Mutating an antibody Fv against a Burkholderiales thioredoxin family protein

The starting design is an antibody Fv, with heavy (HC) and light (LC) variable domains, modelled against a thioredoxin family protein from Burkholderiales.

Starting design: VH: EVQLVESGGGLVKPGGSLKLSCAASGFDFSIYNISWVRQTPEKRLEWVAMINSDGSIKYYPDSVKGRFTISRDNAKNTLYLQMSSLRSEDTAMYYCARLLFLDDPAYWGQGTLVTVSS VL: DIQMTQSPASQSASLGESVTITCLASQTISDNLAWYQQKPGKSPQLLIYATDNLADGVPSRFSGSGSGTKFSFKISSLQAEDFVSYYCQQYNGNRLTFGGGTKLEIK

Target: MDIKVLGTGCANCKATIALIDQVAQAKGVTVTLEKIEELRDIMRYGIMSTPGVVINGKVVHAGGVPSRDKIEQWFTANA

Predicted structure:
């Protein structure tokens, strides 16, 4: 499962990555996580705030740390 | 040295149309998301459109969705807002804005006035 | 859309005093809250982003605090140029909303 996290390594971005990893481990799902940190690359996704999360080319989250429930839904919808 | 200069405002009757322009300079326009924000006579600020850097993604609030179309021409460093089915509540100063993103500062133009009146 | 309720709508104060303006969000916006200053006849200017980060060149008498749904903006030791209008703005997600504004008037 390929996940992109859009952001510059802020505290919320790091927390989001950690929570994605936690949920992936709990559900036994293999995740390939890519950090997208260049402004030019982030802007193409059309988000207004970070962190952004992209799954299968679609933005599923923008702004603040996503809830654990929201992350769990990503794995059930895309697993 | 970032500059955003709006034009195309004016007086229009209800149900009419108007196209606004925003000339950008002092930054690489082609890599930034850009928005239109309006300020009503009551001094309320309302975001009305955003377009991503290559124009493939556009967002609108429900108040203008279906009536306003944002677009851009990166070769001319120009942002547009096509307004149609205008209503009296669309009367406002319309600003072109490169809004805050990450640590990059926000920049707003001087605005162009749109008046929708009989 | 996320509604921002800004209070008070207007406030009178004297030079050297402190004032606090609040914004309440209808749902959590994390720390994605900005404060703008608007002088008469000018476009808004960013003062604070991400709740409590001062934009470049903004005097330290301006500060922000809060999280989640409740946010505060404070001006300490009011100067003559501070008696203008202020707005909060949330930028959580893909739809932006502003507070209704606060006009600060000199007593």
């Amino acid at each position: 499962m390929d996940i992109k996290v859009l952001g510059t390594g802020c505290a919320n971005c790091k927390a989001t990555i950690a929570l994605i990893d936690q949920v992936a481990q709990a559900k036994g799902v293999t995740v390939t996580l890519e950090k997208i940190e260049e402004l030019r690359d982030i802007m193409r996704y059309g988000i207004m705030s970070t962190p952004g999360v992209v799954i299968n080319g679609k933005v599923v989250h923008a702004g603040g740390v996503p809830s654990r429930d929201k992350i769990e839904q990503w794995f059930t919808a895309n697993a | 040295e970032v500059q955003l200069v709006e034009s195309g405002g004016g007086l229009v009757k209800p149900g009419g149309s108007l196209k606004l322009s925003c000339a950008a300079s002092g930054f690489d326009f082609s890599i930034y998301n850009i928005s239109w924000v309006r300020q009503t006579p009551e001094k309320r600020l309302e975001w009305v459109a955003m377009i991503n850097s290559d124009g493939s993604i556009k967002y609108y609030p429900d108040s203008v969705k279906g009536r306003f179309t944002i677009s851009r021409d990166n070769a001319k460093n120009t942002l547009y807002l096509q307004m149609s089915s205008l209503r009296s509540e669309d009367t406002a100063m319309y600003y072109c804005a490169r809004l805050l993103f990450l640590d990059d500062p926000a920049y707003w133009g001087q605005g162009t006035l749109v008046t929708v009146s009989s | 859309d996320i509604q921002m309720t800004q209070s008070p709508a207007s406030q009178s104060a004297s030079l050297g005093e402190s004032v606090t303006i609040t914004c309440l969000a209808s749902q959590t916006i994390s720390d994605n809250l900005a404060w703008y200053q608007q002088k008469p006849g000018k476009s808004p200017q960013l003062l604070i982003y991400a709740t409590d980060n001062l934009a470049d060149g903004v005097p330290s008498r301006f500060s922000g605090s809060g999280s989640g749904t409740k946010f505060s903006f404070k001006i300490s030791s009011l100067q003559a140029e501070d008696f203008v209008s202020y707005y909060c703005q949330q930028y959580n997600g893909n739809r932006l909303t502003f507070g209704g504004g606060t006009k600060l008037e000199i007593k």

All structures and outcomes here are computed predictions, and none has been checked by experiment. Numbering is sequential along each chain and follows no antibody scheme.

The Fv sits mainly on a target helix and the loop after it, from Leu39 to Thr50. HC Phe101 lies across this stretch, while HC Ile31, Tyr32 and Asn33 meet the helix. HC Trp47, HC Met50 and LC Leu96 surround target Met48, and the LC also reaches target Asn12, Ser49 and Ala62. Each mutant is made from, and compared with, the best design so far, called the parent sequence.

1. HC N52Y ranks far lower than the starting design. In CDR-H2, Asn52 hydrogen-bonds to the backbone of target Arg44. A bulky tyrosine probably cannot reproduce that short polar link, though the mutant gives no reliable model of the complex to inspect.

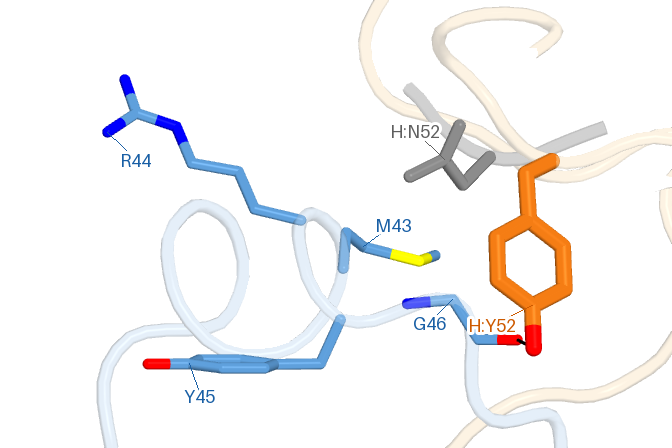
HC N52Y, with the old side chain gray, the new one orange and target Met43 to Gly46 blue. Here and below, any dashes link polar atoms that lie close in one sampled model; only those that persist from model to model count as bonds in the text.

2. HC S53W with LC N92S and G93E is predicted to bind much more weakly. HC Ser53 grazes the target helix, LC Asn92 skims the target loops, and LC Gly93 makes a backbone hydrogen bond with target Ala62. Tryptophan or glutamate may crowd these sites, but the mutant cannot be placed with confidence, and no single mutation can be blamed.

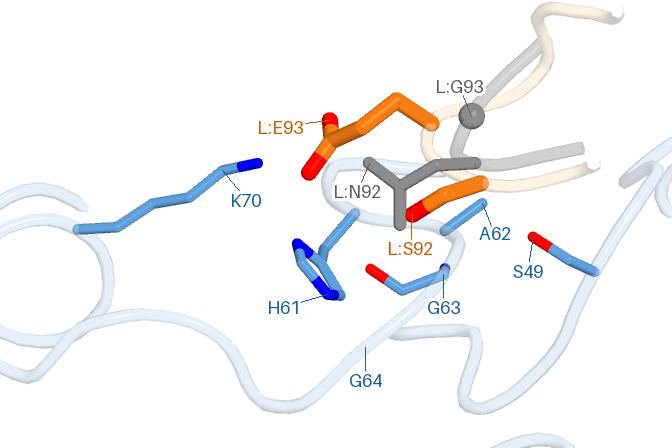
LC G93E and N92S near target Ser49, Ala62, Gly63 and Gly64.

3. HC I34M with LC N92V and N94G gives a large predicted loss. HC Ile34 has no consistent target contact, and both CDR-L3 asparagines touch only lightly. These contacts do not explain the result, and the mutant's position on the target is uncertain.

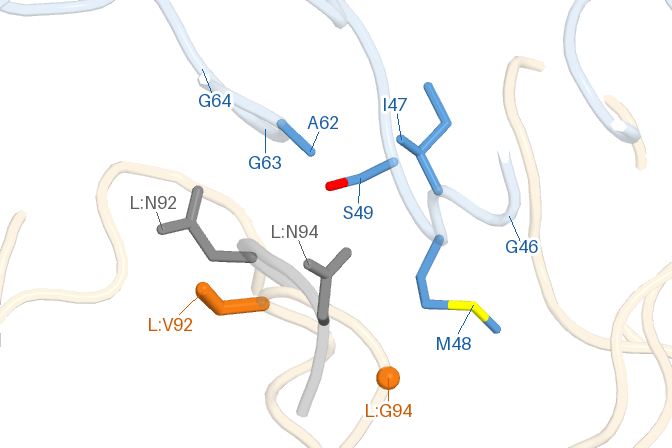
LC N92V and N94G beside target Gly46 to Ser49 and Ala62 to Gly64.

4. HC I57H and L102Y with LC G93I rank lower. HC residue 57 shifts from target Tyr45 to Gly46, and HC residue 102 leaves target Thr8 and Thr50 for Cys10. LC Ile93 loses the backbone bond to target Ala62, while CDR-H1 loses contacts with target Met43. New contacts around target Gly46 apparently do not compensate.

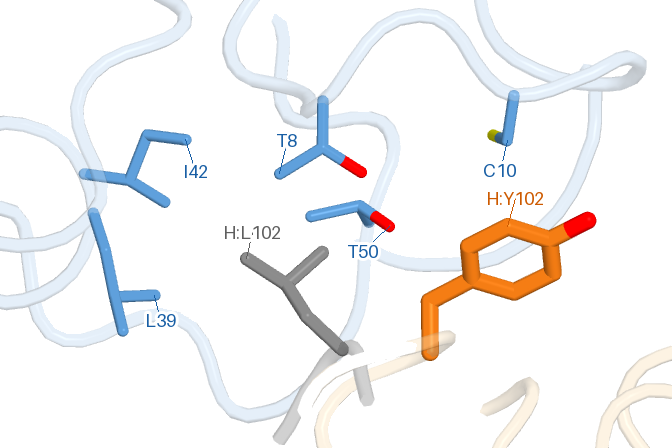
HC L102Y among target Thr8, Cys10 and Thr50.

5. LC N32D ranks higher and becomes the parent sequence. This CDR-L1 residue goes from brushing target Ser49 to hydrogen-bonding with it, plausibly because a carboxylate is a good acceptor for a serine hydroxyl. Nearby, LC Asn92 gains a bond to the backbone of target Gly63, and LC Tyr91 loses its backbone bond to target Ser49.

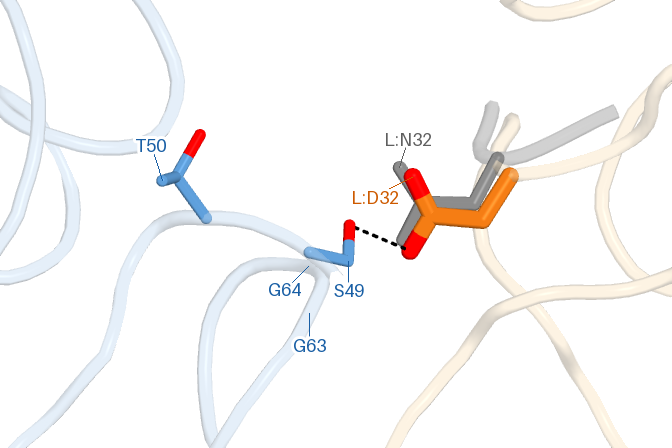
LC N32D with target Ser49, Thr50, Gly63 and Gly64.

6. HC L100K is expected to be a stronger binder and is carried forward. Leu100 in CDR-H3 only grazes target Met48, and lysine makes no lasting target contact. HC Asn33 also loses its bond to the backbone of target Met43, and HC Leu102 leaves target Thr50, so the contacts leave the gain unexplained.

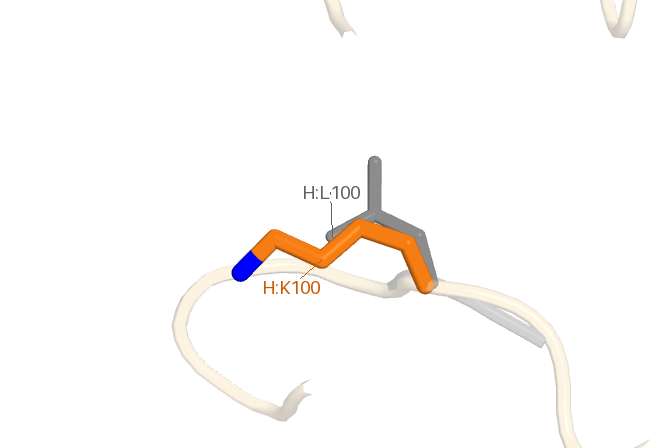
HC L100K, with no target residue close enough to draw.

7. HC I31V with D104Q ranks about the same and is not kept. Valine in CDR-H1 retains the contact with target Arg40 and adds Leu39, against which the CDR-H3 glutamine also settles. The extra contact brings no clear predicted benefit.

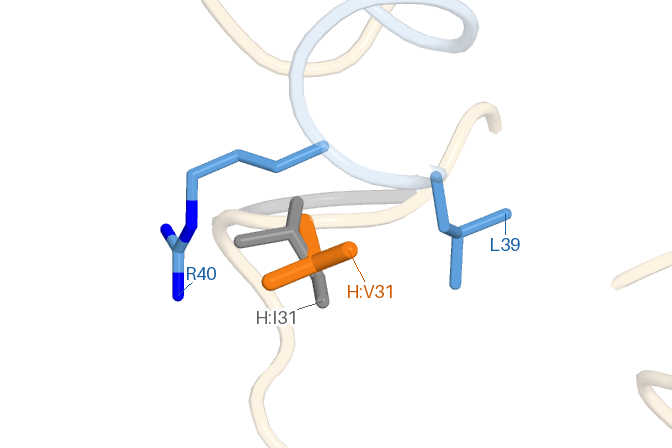
HC I31V beside target Leu39 and Arg40.

8. HC L102M with LC Y91I is predicted to bind more tightly, and both mutations join the parent sequence. HC Leu102 rests against target Thr8, whereas the flexible methionine also reaches target Leu39, Ile42 and Thr50. LC residue 91 moves from target Ser49 to Met48. LC Asp31 recovers its starting hydrogen bond to target Asn12, and LC Asn92 loses its bond to target Gly63. Better nonpolar packing is a likely reason, but the two mutations' shares cannot be separated.

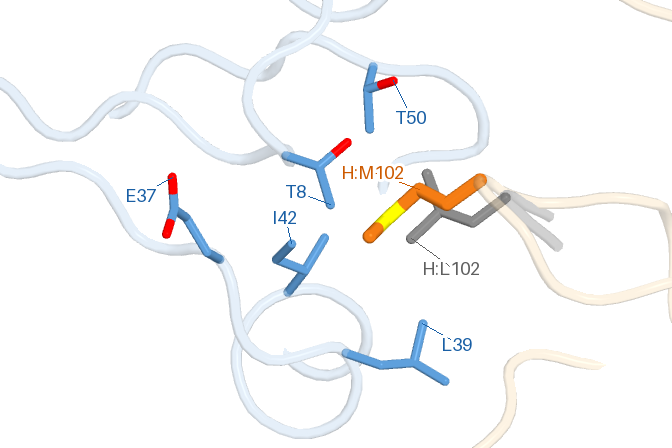
HC L102M among target Thr8, Leu39, Ile42 and Thr50.

9. HC Y59W with F101M brings a predicted loss. Either ring at HC position 59 only skims target Gly46. HC Phe101 contacts target Leu39, Ile42, Met43 and Ile47 through Thr50, and methionine gives up Ile42 and Thr50, suggesting that it fills the site less well. A salt bridge from HC Asp28 to target Arg40 also goes, although CDR-L3 gains some contacts.

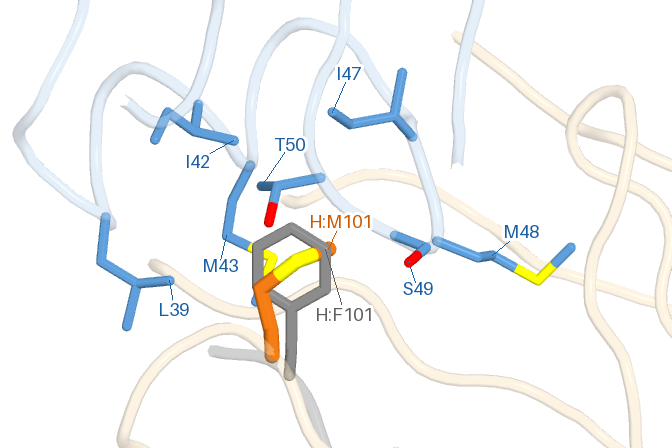
HC F101M against target Leu39, Ile42, Met43 and Ile47 to Thr50.

10. LC S30T leaves the ranking essentially unchanged, so the parent sequence stays. With its extra methyl group, this CDR-L1 residue rests against target Gly63 and Gly64, which serine only brushes. Closer contact here seems to matter little.

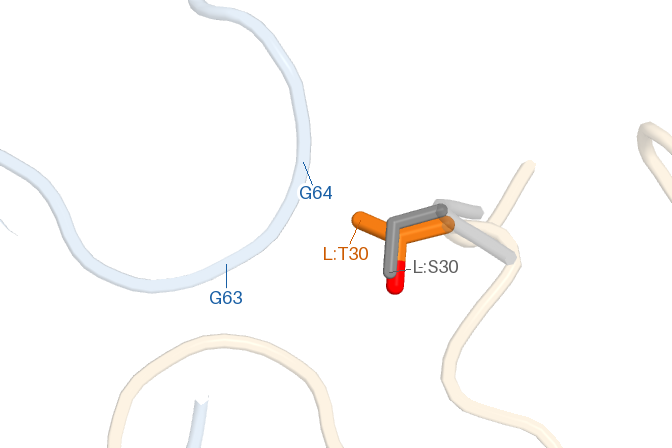
LC S30T next to target Gly63 and Gly64.

11. LC D32N, I91Y and L96Y together rank far lower. LC Asn32 bonds to the backbone of target Gly63 in place of Ser49, and LC Tyr91 returns from target Met48 to Ser49. LC Tyr96 still meets target Met48, now with a larger side chain. Undoing two retained mutations may be costly, as may crowding that methionine.

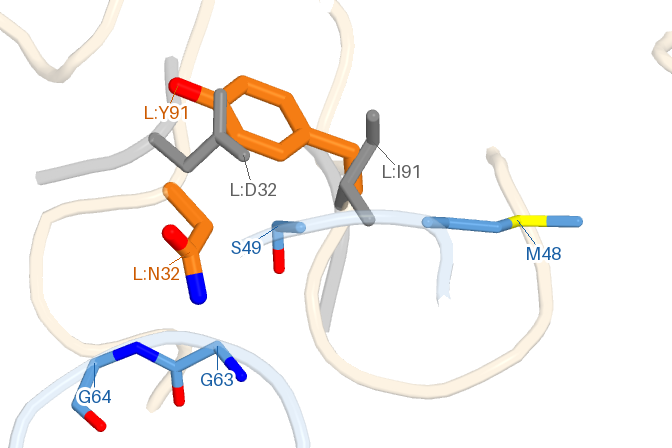
LC D32N and I91Y near target Met48, Ser49 and Gly63.

12. HC I34M with D104E makes no appreciable predicted difference and is set aside. HC residue 34 still lacks a steady target contact, while the longer glutamate lies against target Leu39. This suggests that the LC mutations were the greater problem in mutant 3.

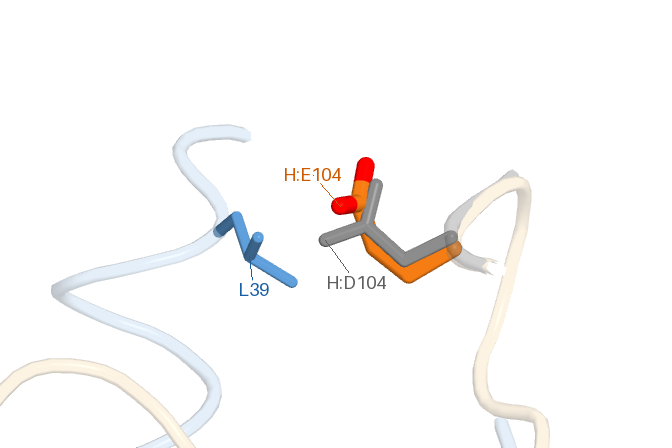
HC D104E beside target Leu39.

13. HC D28E, I31N and F101E are expected to make a much weaker binder. In the parent sequence, HC Asp28 forms a salt bridge with target Arg40, and HC Ile31 leans on the same residue. The mutant has no dependable pose. Placing a charge in the largely nonpolar site of HC Phe101 is a plausible cause, though it is not tested alone.

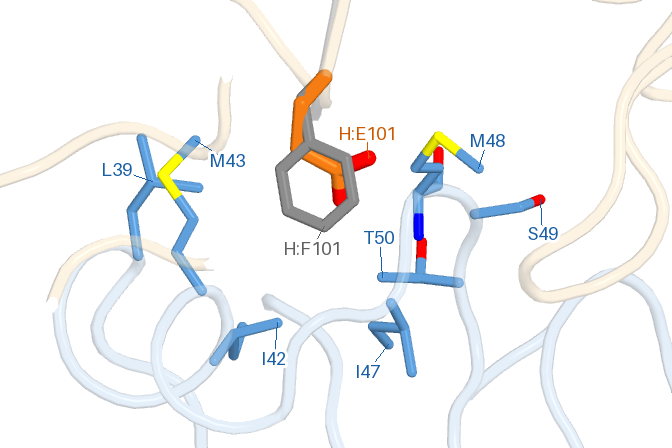
HC F101E among target Leu39, Ile42, Met43 and Met48.

14. HC Y32F with LC N94S ranks about level with the parent sequence and is not adopted. Phenylalanine keeps the ring contacts with target Leu39 and Met43, so the tyrosine hydroxyl appears dispensable. LC residue 94 remains at the fringe of target Met48.

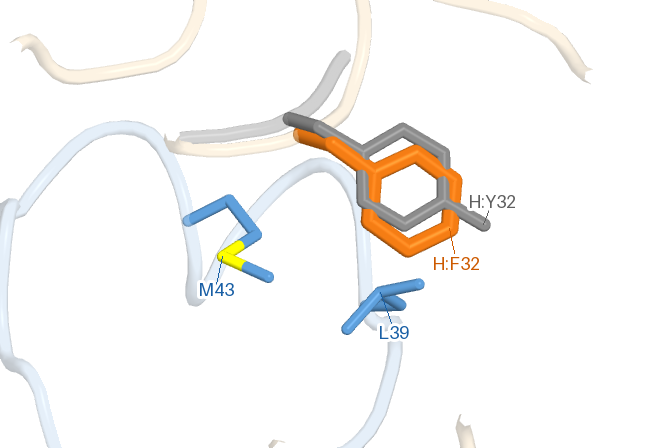
HC Y32F against target Leu39 and Met43.

15. HC S53G with LC D31S and D32N is predicted to bind far more weakly. HC Gly53 loses a light touch on the target helix, and LC Ser31 loses the hydrogen bond to target Asn12. LC Asn32 still bonds to target Ser49, so that bond alone is not enough. The lost Asn12 link or the removal of both CDR-L1 charges may contribute.

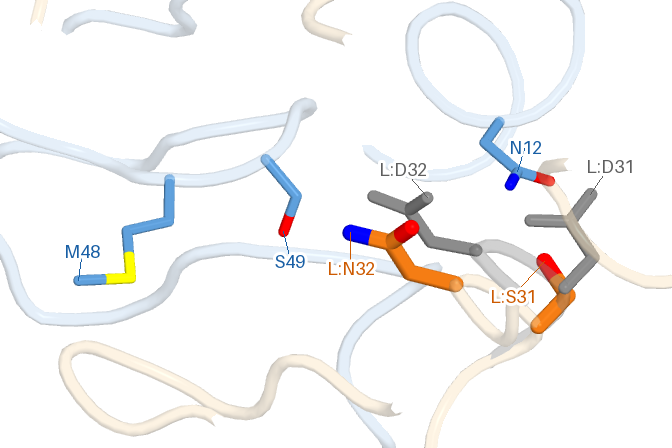
LC D32N and D31S with target Asn12, Met48 and Ser49.

16. HC D104E with LC N92G and L96S yields a predicted gain, and all three are carried forward. HC Glu104 meets target Leu39, LC Gly92 comes lightly against the target, and LC Ser96 keeps only slight contact with target Met48. The backbone of LC Gly93 now hydrogen-bonds to that methionine's backbone. Since mutant 12 contains HC D104E without benefit, the smaller CDR-L3 residues may help by letting their loop settle differently.

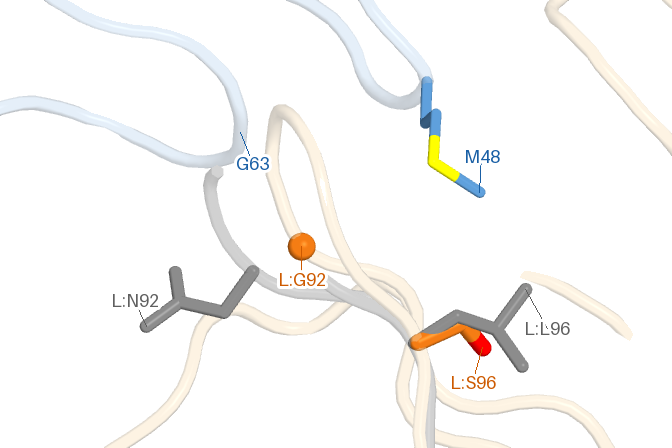
LC N92G and L96S near target Met48 and Gly63.

17. HC F101M with LC D32F ranks much lower. HC Met101 holds only target Met43, Met48 and Ser49, losing Leu39, Ile42, Ile47 and Thr50. LC Phe32 still touches target Ser49, but its ring cannot supply the hydrogen bond. Both packing and polar pairing appear to suffer.

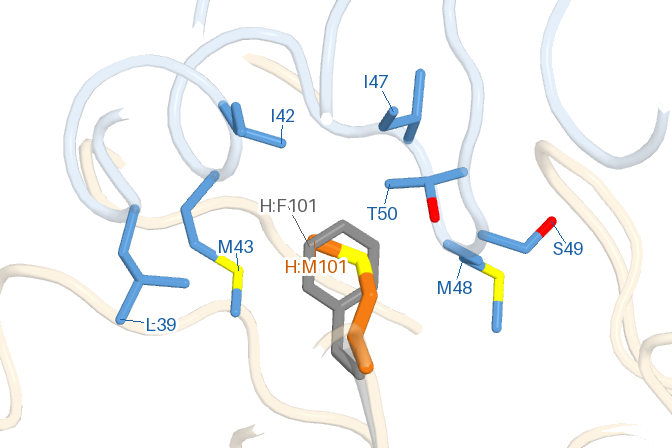
HC F101M with target Leu39, Ile42, Met43 and Ile47 to Thr50.

18. HC D54E, I57K and F101Y produce a large predicted loss. In CDR-H2, Glu54 moves against target Arg44 and Lys57 stays on target Tyr45. HC Tyr101 keeps all of phenylalanine's partners, while target Met43 trades contact with HC Tyr32 for HC Ser53. These small shifts hardly explain the drop, though burying a hydroxyl or adding a charge could be costly.

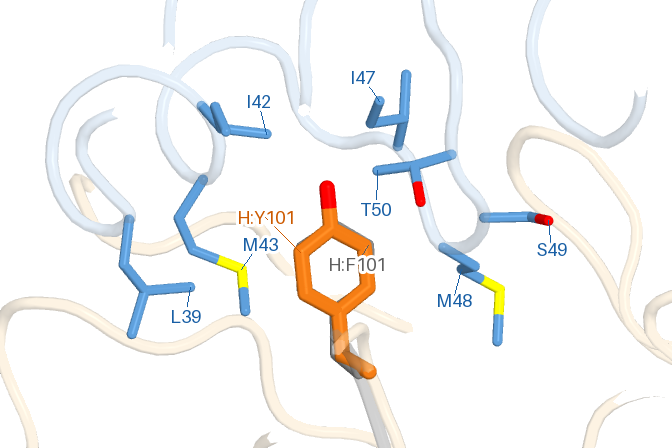
HC F101Y among target Leu39, Ile42, Met43 and Ile47 to Thr50.

The best design is mutant 16, which ranks far higher than the start and has a confidently predicted interface. It carries HC L100K, L102M and D104E, with LC N32D, Y91I, N92G and L96S.

Final design: VH: EVQLVESGGGLVKPGGSLKLSCAASGFDFSIYNISWVRQTPEKRLEWVAMINSDGSIKYYPDSVKGRFTISRDNAKNTLYLQMSSLRSEDTAMYYCARLKFMDEPAYWGQGTLVTVSS VL: DIQMTQSPASQSASLGESVTITCLASQTISDDLAWYQQKPGKSPQLLIYATDNLADGVPSRFSGSGSGTKFSFKISSLQAEDFVSYYCQQIGGNRSTFGGGTKLEIK

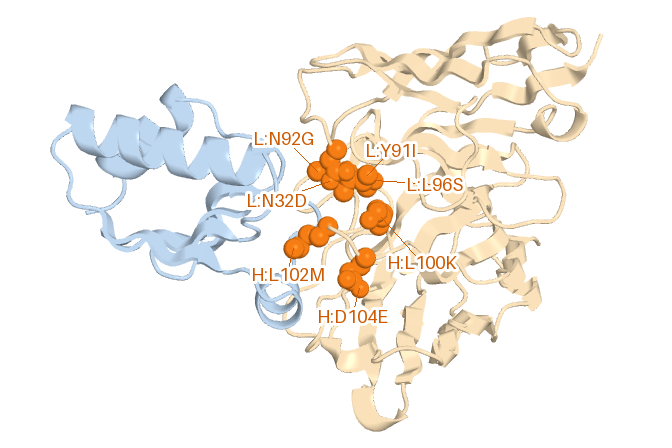
The final complex, with the target pale blue, the binder pale orange and side chains that differ from the start as orange spheres.

The predictions favor a nonpolar centre over the target's helix and following loop. HC Phe101 spans this surface, with methionine at HC 102 reaching target Ile42 and Thr50, and either tyrosine or phenylalanine at HC 32 covering target Leu39 and Met43. HC Trp47, HC Met50 and LC Ile91 provide nonpolar surroundings for target Met48.

Around that centre, they favor short polar side chains: HC Asn33 and Asn52 for the target backbone, and LC Asp31 and Asp32 for target Asn12 and Ser49. Small residues at LC 92 and 96, introduced together with HC Glu104, accompany a backbone bond from LC Gly93 to target Met48. Lysine is preferred over leucine at HC 100 for reasons the contacts do not show.

The predictions argue against tyrosine at HC 52 and, from combined mutations only, against replacing HC Phe101, enlarging LC Gly93 or removing the CDR-L1 aspartates.